Designing a minibinder against protein-L-isoaspartate O-methyltransferase

The target is a protein-L-isoaspartate O-methyltransferase from Rhodospirillales, a member of a family of protein repair enzymes.

Target sequence: MADFAALRRLMLESQIKTNKVTDGRVHEALLAVPREEFVPEALKPVAYVDEDLSIGGGRYLVEPRVFARMLQEAAIRSTDKVLDLGAGAGYTSAVLGHIAGQVVALEADAGLADKAKAAVAGLGLGNVTVVVGDLTKGHAAAGPYDVILLEASVPEVPAALFAQLAEGGRLIAVLRDGPIGVATLYTKVGGVVGNRPLFDAATPALPGFARPAAFVF

Starting binder, 66 residues: DDDDEDEAEAFQKLRQLADKLKYARDNGLDEEYYEYMKEFVKQVYKLFGPKPSEEYEEFFREFGLD

Structure prediction before any mutation:
């Protein structure tokens, strides 16, 4: 049996730190969360390889380098309320639970949401709340949010998510409407949402965000 | 045909990597294990394309890596 704690540290040292992730709080959160517990049993041997990992139902854990860089760019504070959009089995929410003040984990698949609930409870993360709902609508009832994190590629960010950002809030997502995705940071200042491209990223699409086909007669 | 030969070479490379993985695991060589597993994943993707998660259980059991 592989030593998962050793593999977790190797992920941090050889893939995360070497890819411009310098935030010590991100490092500590990655070490605190056993990524192997968030993947199917068959995938535990590859849990710490820098790849997108299937968790079933067309859903994935994002490769660690992309995930860690997105966390750092969101500039999450210990007082922030974060919406983790598309929480899956709860890995990202568990990492966020070690950094943010509160985490709302939104997941559309009830089965994945149940797994996420069990995982965060097992880790003692009382600041993480799992909610089942439509990802494109966010979760306004617990808003506004200081950070909204989209855990996969989308062709565009729905306006409803920007409406749920607090003043000074940040939303980070991978925008992909073709072969190349771009991790992009959105910031709300004075009620206006601006954006800044960060880095290229190839992440799986988030189901339910496809643009409608144009109607032509 | 040519596709059959390419697949045979890829499977042979997976077997060689699996032998290295087992050696590293059995001897506590965590850094080598990590590097060989990265290469193993790359070879699986060559055979089955991106996101071949369904194949890992069968490969790990077949090669004694579970």
């Amino acid at each position: 049996m592989a030593d998962f704690a050793a593999l977790r540290r190797l992920m941090l040292e050889s893939q995360i730190k070497t890819n411009k992730v310098t935030d010590g709080r991100v490092h500590e959160a990655l070490l605190a969360v056993p990524r192997e517990e968030f993947v199917p049993e068959a995938l535990k041997p590859v849990a710490y390889v820098d790849e997108d990992l299937s968790i079933g139902g067309g859903r994935y854990l994002v490769e660690p380098r992309v995930f860690a860089r997105m966390l750092q760019e969101a500039a999450i504070r210990s007082t922030d309320k974060v919406l983790d959009l598309g929480a899956g089995a709860g890995y990202t929410s568990a990492v966020l639970g070690h950094i943010a003040g509160q985490v709302v984990a939104l997941e559309a698949d009830a089965g994945l949401a149940d797994k996420a609930k069990a995982a965060v409870a097992g880790l003692g993360l009382g600041n993480v709340t799992v909610v089942v709902g439509d990802l494109t609508k966010g979760h306004a009832a617990a808003g506004p949010y200081d950070v909204i994190l989209l855990e996969a590629s989308v062709p565009e960010v729905p306006a409803a998510l920007f409406a749920q950002l607090a003043e000074g809030g940040r939303l980070i997502a991978v925008l992909r409407d073709g072969p190349i995705g771009v991790a992009t940071l959105y910031t709300k200042v004075g009620g206006v949402v601006g954006n800044r491209p960060l880095f290229d990223a190839a992440t799986p699409a988030l189901p339910g965000f496809a643009r409608p086909a144009a109607f032509v007669f | 045909d040519d596709d059959d030969e390419d697949e045979a070479e890829a499977f042979q490379k997976l077997r060689q990597l699996a032998d290295k993985l087992k050696y590293a695991r059995d001897n506590g060589l965590d850094e080598e294990y990590y590097e060989y597993m990265k290469e193993f994943v790359k070879q699986v993707y060559k055979l089955f394309g991106p996101k071949p998660s369904e194949e890992y259980e069968e490969f790990f059991r077949e090669f004694g890596l579970d």

The site on the target includes a helix bearing Leu7 and Leu10, a largely nonpolar stretch from Pro40 to Val49, and an acidic run of Asp50, Glu51 and Asp52. The binder meets it with its second and third helices and the loop between them. All structures and binding changes here are computed, with none measured in the lab. Every substitution is in the binder.

The Met37Gln, Tyr56Asn variant is predicted to underperform the starting design in binding. Originally, binder Met37 rests against target Pro45, Val46 and Val49, and binder Tyr56 against target Leu43. The variant cannot be placed reliably, but polar amides are plausibly poor partners for these greasy surfaces.

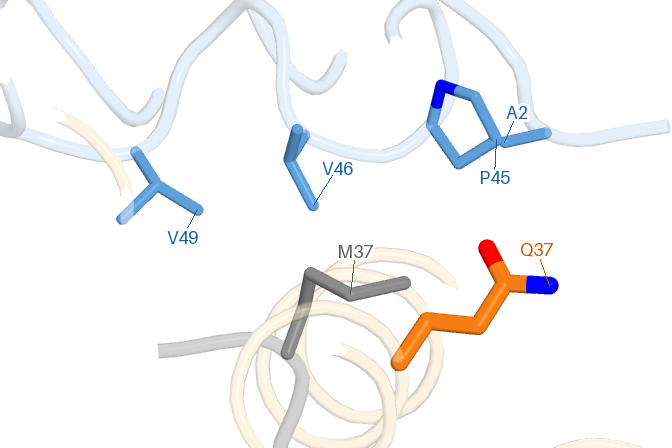
Met37Gln is overlaid on the earlier pose, with the old side chain gray, the new one orange, and target Pro45, Val46 and Val49 blue. The close-ups each come from a single predicted structure, whose polar contacts are dashed; the text follows the consensus of the predictions, so the two can differ.

With Met37Lys and Lys51Ile, binding is expected to be severely compromised relative to the start. No dependable pose emerges. A charge facing the target's Val46 and Val49 may be costly, though the loop also gives up the lysine that lay against target Tyr60.

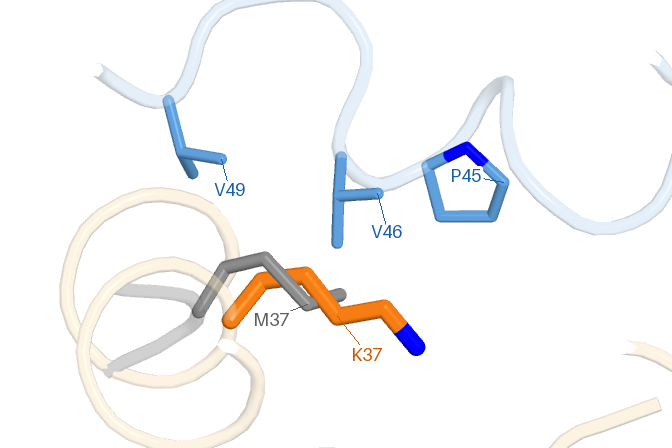
Met37Lys is shown with target Pro45, Val46 and Val49.

The Glu31Ile, Tyr34Glu variant is predicted to bind far less avidly than the start. Binder Glu31 originally touches target Leu10, while binder Tyr34 nestles among target Leu7, Leu10 and Tyr48 and hydrogen-bonds to the Tyr48 backbone. The new arrangement is uncertain, but a carboxylate seems ill suited to replace a ring among leucines.

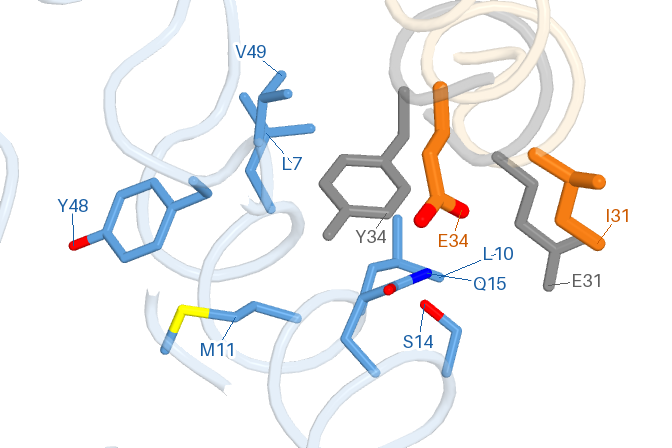
Tyr34Glu and Glu31Ile are overlaid on the earlier pose near target Leu7, Leu10 and Tyr48.

The Lys51Val, Tyr56Ile variant's modelled binding falls short of the starting design's. The original side chains reach target Tyr60 and Leu43, respectively. Shorter, branched replacements may fail to span those gaps, although there is no trustworthy pose to check this against.

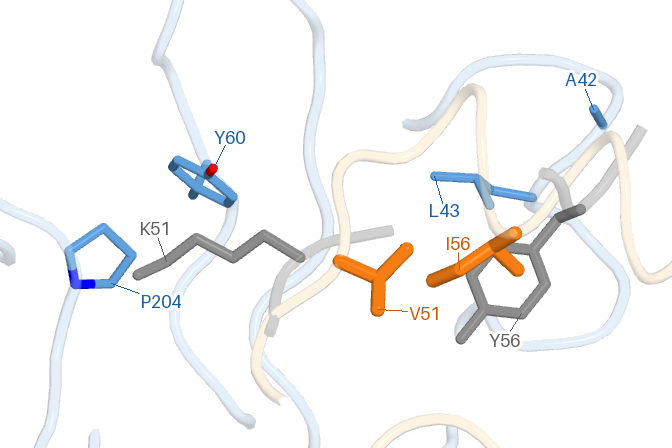
Lys51Val and Tyr56Ile appear with target Ala42, Leu43, Tyr60 and Pro204.

Making Tyr34Leu and Lys38Arg in the starting design is expected to weaken binding. Leucine stays hydrophobic but cannot reproduce tyrosine's hydrogen bond, and arginine puts a bulkier charged group where lysine met target Val49. With the geometry unresolved, either could be responsible.

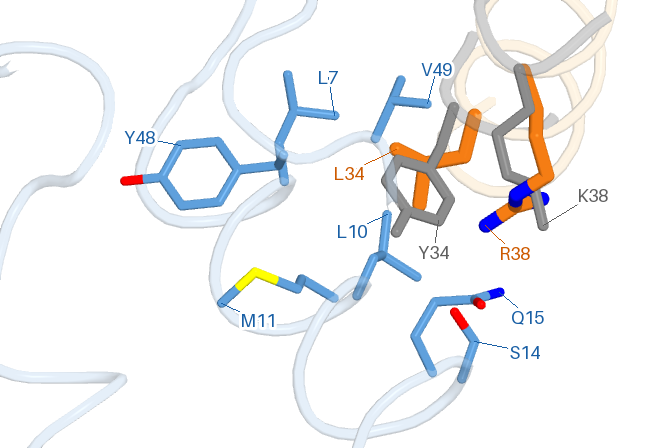
Tyr34Leu and Lys38Arg are superimposed on the earlier pose beside target Leu10, Tyr48 and Val49.

The Tyr34Leu, Val41Ala, Phe60Val variant is predicted to bind less avidly than the start. All three side chains shrink, including the phenylalanine that covered target Ala42, Pro45 and Val46. Lost nonpolar packing is a reasonable guess, though the variant's placement is doubtful.

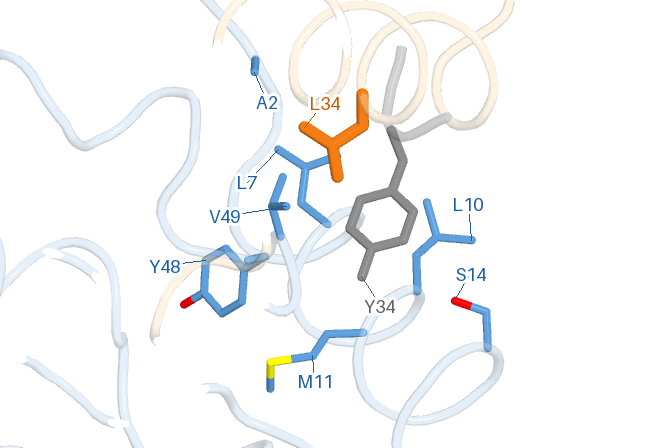
Tyr34Leu is laid onto the earlier pose near target Leu7, Leu10 and Tyr48.

The Lys38Asn, Tyr45Arg variant outperforms the start in predicted binding. Asparagine keeps lysine's contact with target Val49. Where binder Tyr45 had no steady partner, arginine forms a salt bridge with target Glu51 and a hydrogen bond to the backbone of target Asp50. Positive charge beside the acidic run plausibly helps, and both substitutions carry forward.

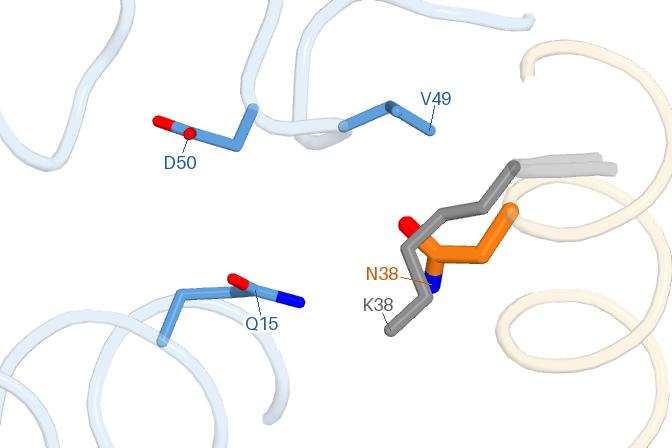
Lys38Asn is shown with target Gln15, Val49 and Asp50.

Adding Val41Ala and Pro50His is predicted to improve binding further. Alanine only grazes target Val49, which valine pressed against, and histidine finds no steady partner where proline brushed target Glu51. Nearby, binder Asn38 gains a hydrogen bond to the target's Asp50 backbone, and binder Pro52 meets target Glu51 and Leu53. Binder Arg45 and Ser53 lose their hydrogen bonds to the target backbone, however, suggesting that the interface resettles. This becomes the best design so far.

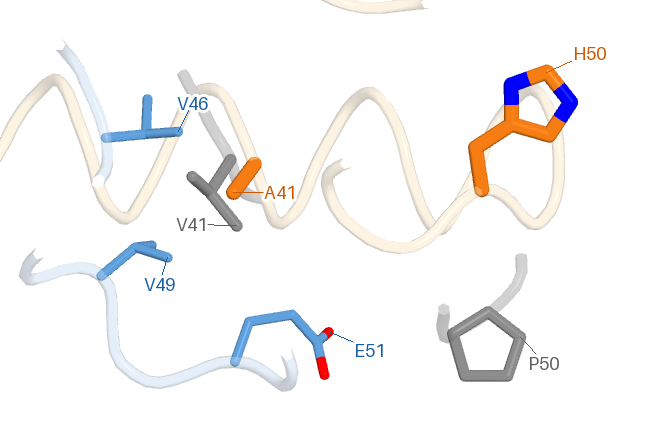
Val41Ala and Pro50His appear with target Val46, Val49 and Glu51.

The Glu32Asp, Ser53Ala variant is expected to bind less tightly than the best design so far. Position 32 has no steady target contact in either form, and alanine sits more snugly on target Leu43 than serine did. The cost may lie next door, where binder Pro52 loses its packing on target Glu51 and Leu53 and its backbone hydrogen bond with target Ser54.

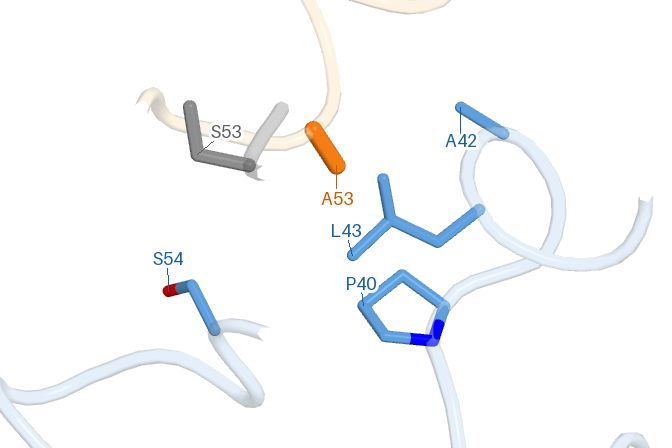
Ser53Ala is drawn with target Pro40, Ala42, Leu43 and Ser54.

The Tyr33Trp, Lys51Leu, Ser53Ala variant's computed binding surpasses that of the best design so far. Tryptophan stays on target Leu7 but lacks tyrosine's hydrogen bond to the target's Pro45 backbone. Leucine gives up lysine's salt bridges with target Glu51 and Asp52 and merely skims target Ser54. In return, alanine fits against target Pro40 and Leu43, and binder Arg45 gains a salt bridge with target Asp52, which may compensate. All three are kept, but Ser53Ala also appeared in the preceding setback and cannot take the credit alone.

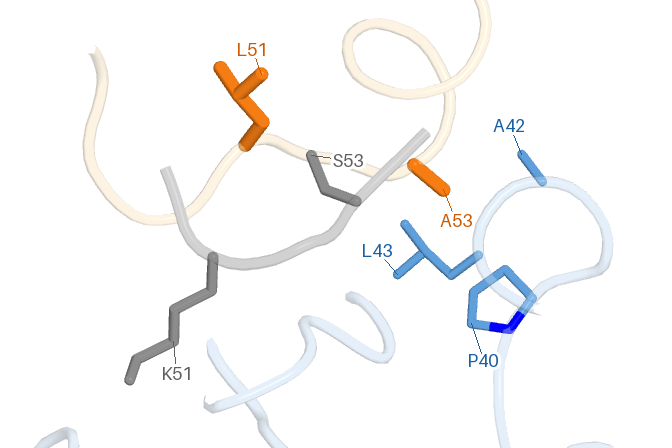
Lys51Leu and Ser53Ala are shown with target Pro40, Ala42 and Leu43, with the old binder laid onto the new pose.

If Ala41Val and His50Pro are made, binding is predicted to be compromised. Valine reaches target Val46 and Glu51 as well as Val49, but proline loses histidine's hydrogen bond to target Asp52, present in the best design so far, and binder Tyr56 leaves target Val46. Extra contact at one position need not help the whole interface.

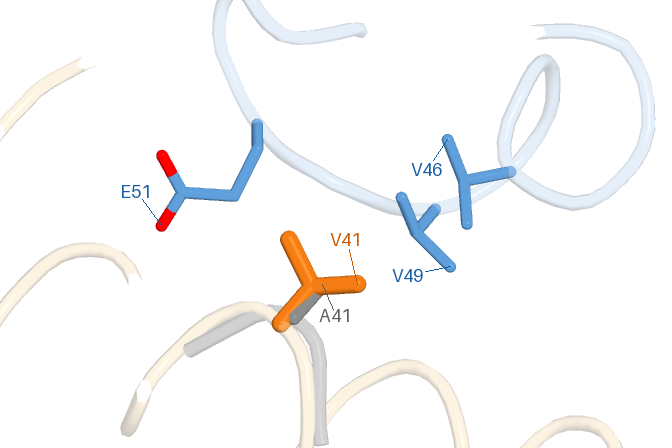
Ala41Val appears beside target Val46, Val49 and Glu51.

The Asn38Trp, His50Thr, Ala53Met variant is expected to bind far less avidly than the best design so far. It removes the asparagine that hydrogen-bonds to target Gln15 and the Asp50 backbone, along with the histidine on target Asp52. No reliable pose results, but tryptophan and methionine may crowd places that suit smaller residues.

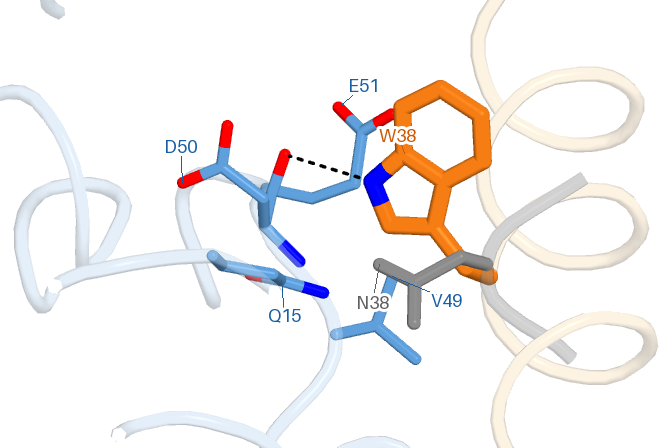
Asn38Trp is drawn with target Gln15, Val49, Asp50 and Glu51.

The Met37Val, Ala41Arg variant greatly underperforms the best design so far in predicted binding. Valine shortens the side chain lying across target Val46 and Val49, while arginine brings bulk and charge where alanine met that same Val49. Either could disrupt this nonpolar patch, though the bound arrangement is unclear.

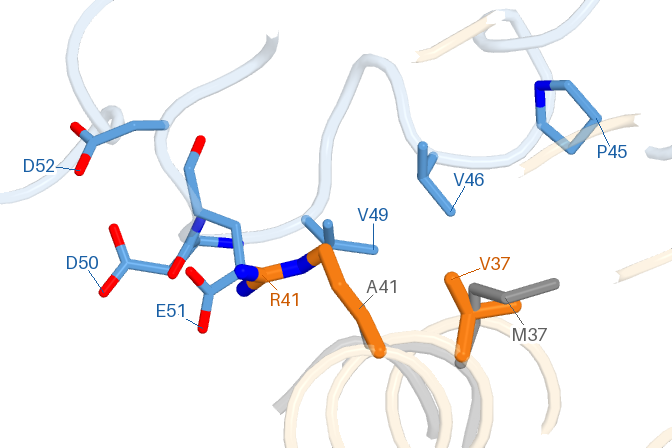
Ala41Arg and Met37Val are overlaid on the earlier pose near target Val46, Val49 and Glu51.

With Asn38Ile and His50Val, modelled binding is about unchanged. The original side chains' hydrogen bonds disappear, but isoleucine lies against target Gln15 and Val49, and valine against target Asp52, Leu53, Ser54 and Tyr60. Packing apparently makes up for the polar contacts. Neither substitution is carried forward.

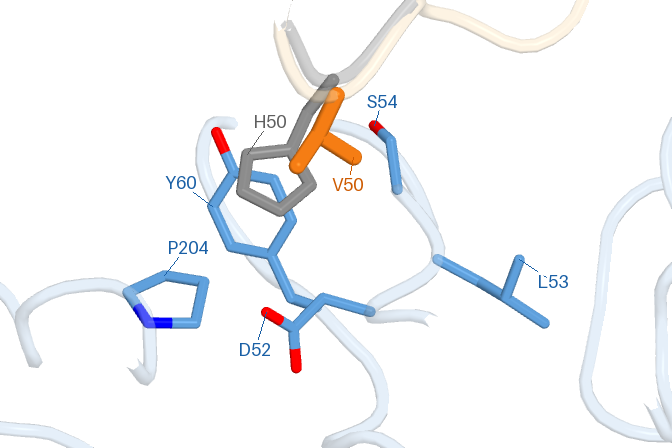
His50Val is shown with target Asp52, Leu53, Ser54 and Tyr60.

The Tyr34Ile, Phe60Leu variant is expected to bind much more weakly than the best design so far. Tyrosine spans target Leu7, Leu10, Met11, Gln15 and Tyr48, whereas isoleucine reaches only target Val49 and makes no hydrogen bond. At position 60, contact shifts from target Pro45 to Val46. Losing the grip on the target's helix is the likelier cause, although the two changes are not separated.

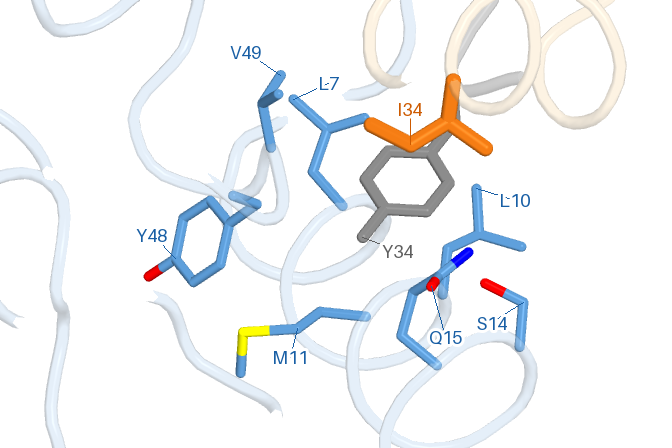
Tyr34Ile appears with target Leu7, Leu10, Met11, Gln15, Tyr48 and Val49.

The Phe11Met, Arg25Ala variant's predicted binding outperforms that of the best design so far. Both positions lie in the binder's first helix and have no steady target contact beforehand. Afterward, alanine just brushes target Met1, while binder Arg45 and His50 lose their salt bridge and hydrogen bond to target Asp52. The contacts do not explain the gain. Both substitutions are kept.

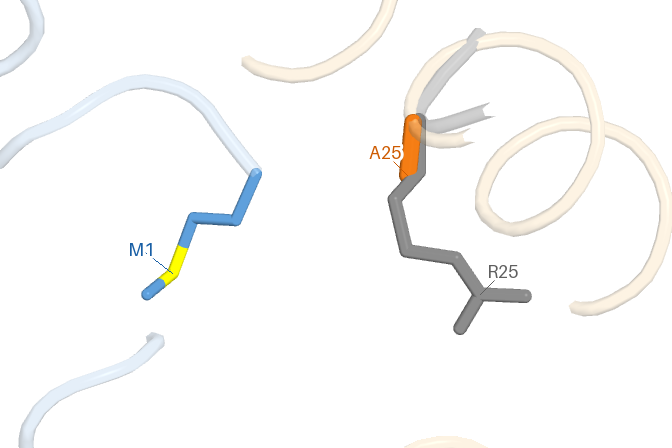
Arg25Ala is drawn beside target Met1.

This last variant is the best overall, with a confidently modelled interface and predicted binding far better than the start's. It carries Phe11Met, Arg25Ala, Tyr33Trp, Lys38Asn, Val41Ala, Tyr45Arg, Pro50His, Lys51Leu and Ser53Ala.

Final sequence: DDDDEDEAEAMQKLRQLADKLKYAADNGLDEEWYEYMNEFAKQVRKLFGHLPAEEYEEFFREFGLD

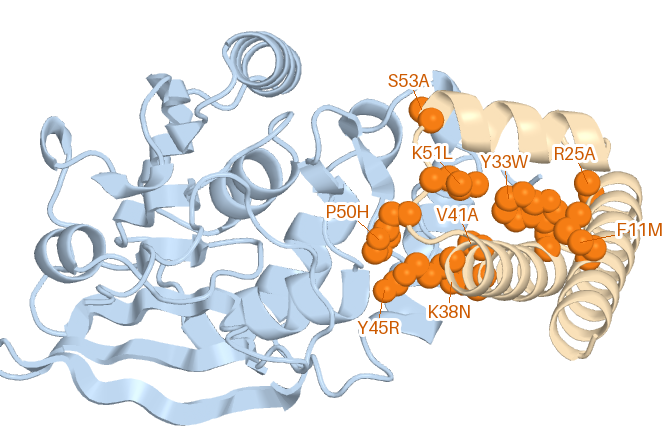
The final complex shows the target in pale blue and the binder in pale orange, with side chains that differ from the start as orange spheres.

For this target, the predictions favor a nonpolar core on the binder's second helix. Binder Tyr34 packs among target Leu7, Leu10 and Tyr48 while hydrogen-bonding to the backbone, with an aromatic neighbor at position 33. Binder Met37 lies across target Val46 and Val49, with a small residue at position 41. On the third helix, binder Ala53, Tyr56 and Phe60 cover target Pro40, Leu43, Pro45 and Val46. Along the acidic run, the favored designs have arginine at binder position 45, while positions 38 and 50 accept either asparagine with histidine or isoleucine with valine.

The predictions disfavor variants that replace binder Tyr34, make position 37 polar, charged or shorter, remove the rings at 56 or 60, or put very bulky side chains at 38, 41 or 53. Because every variant combines substitutions, each of these preferences remains an inference.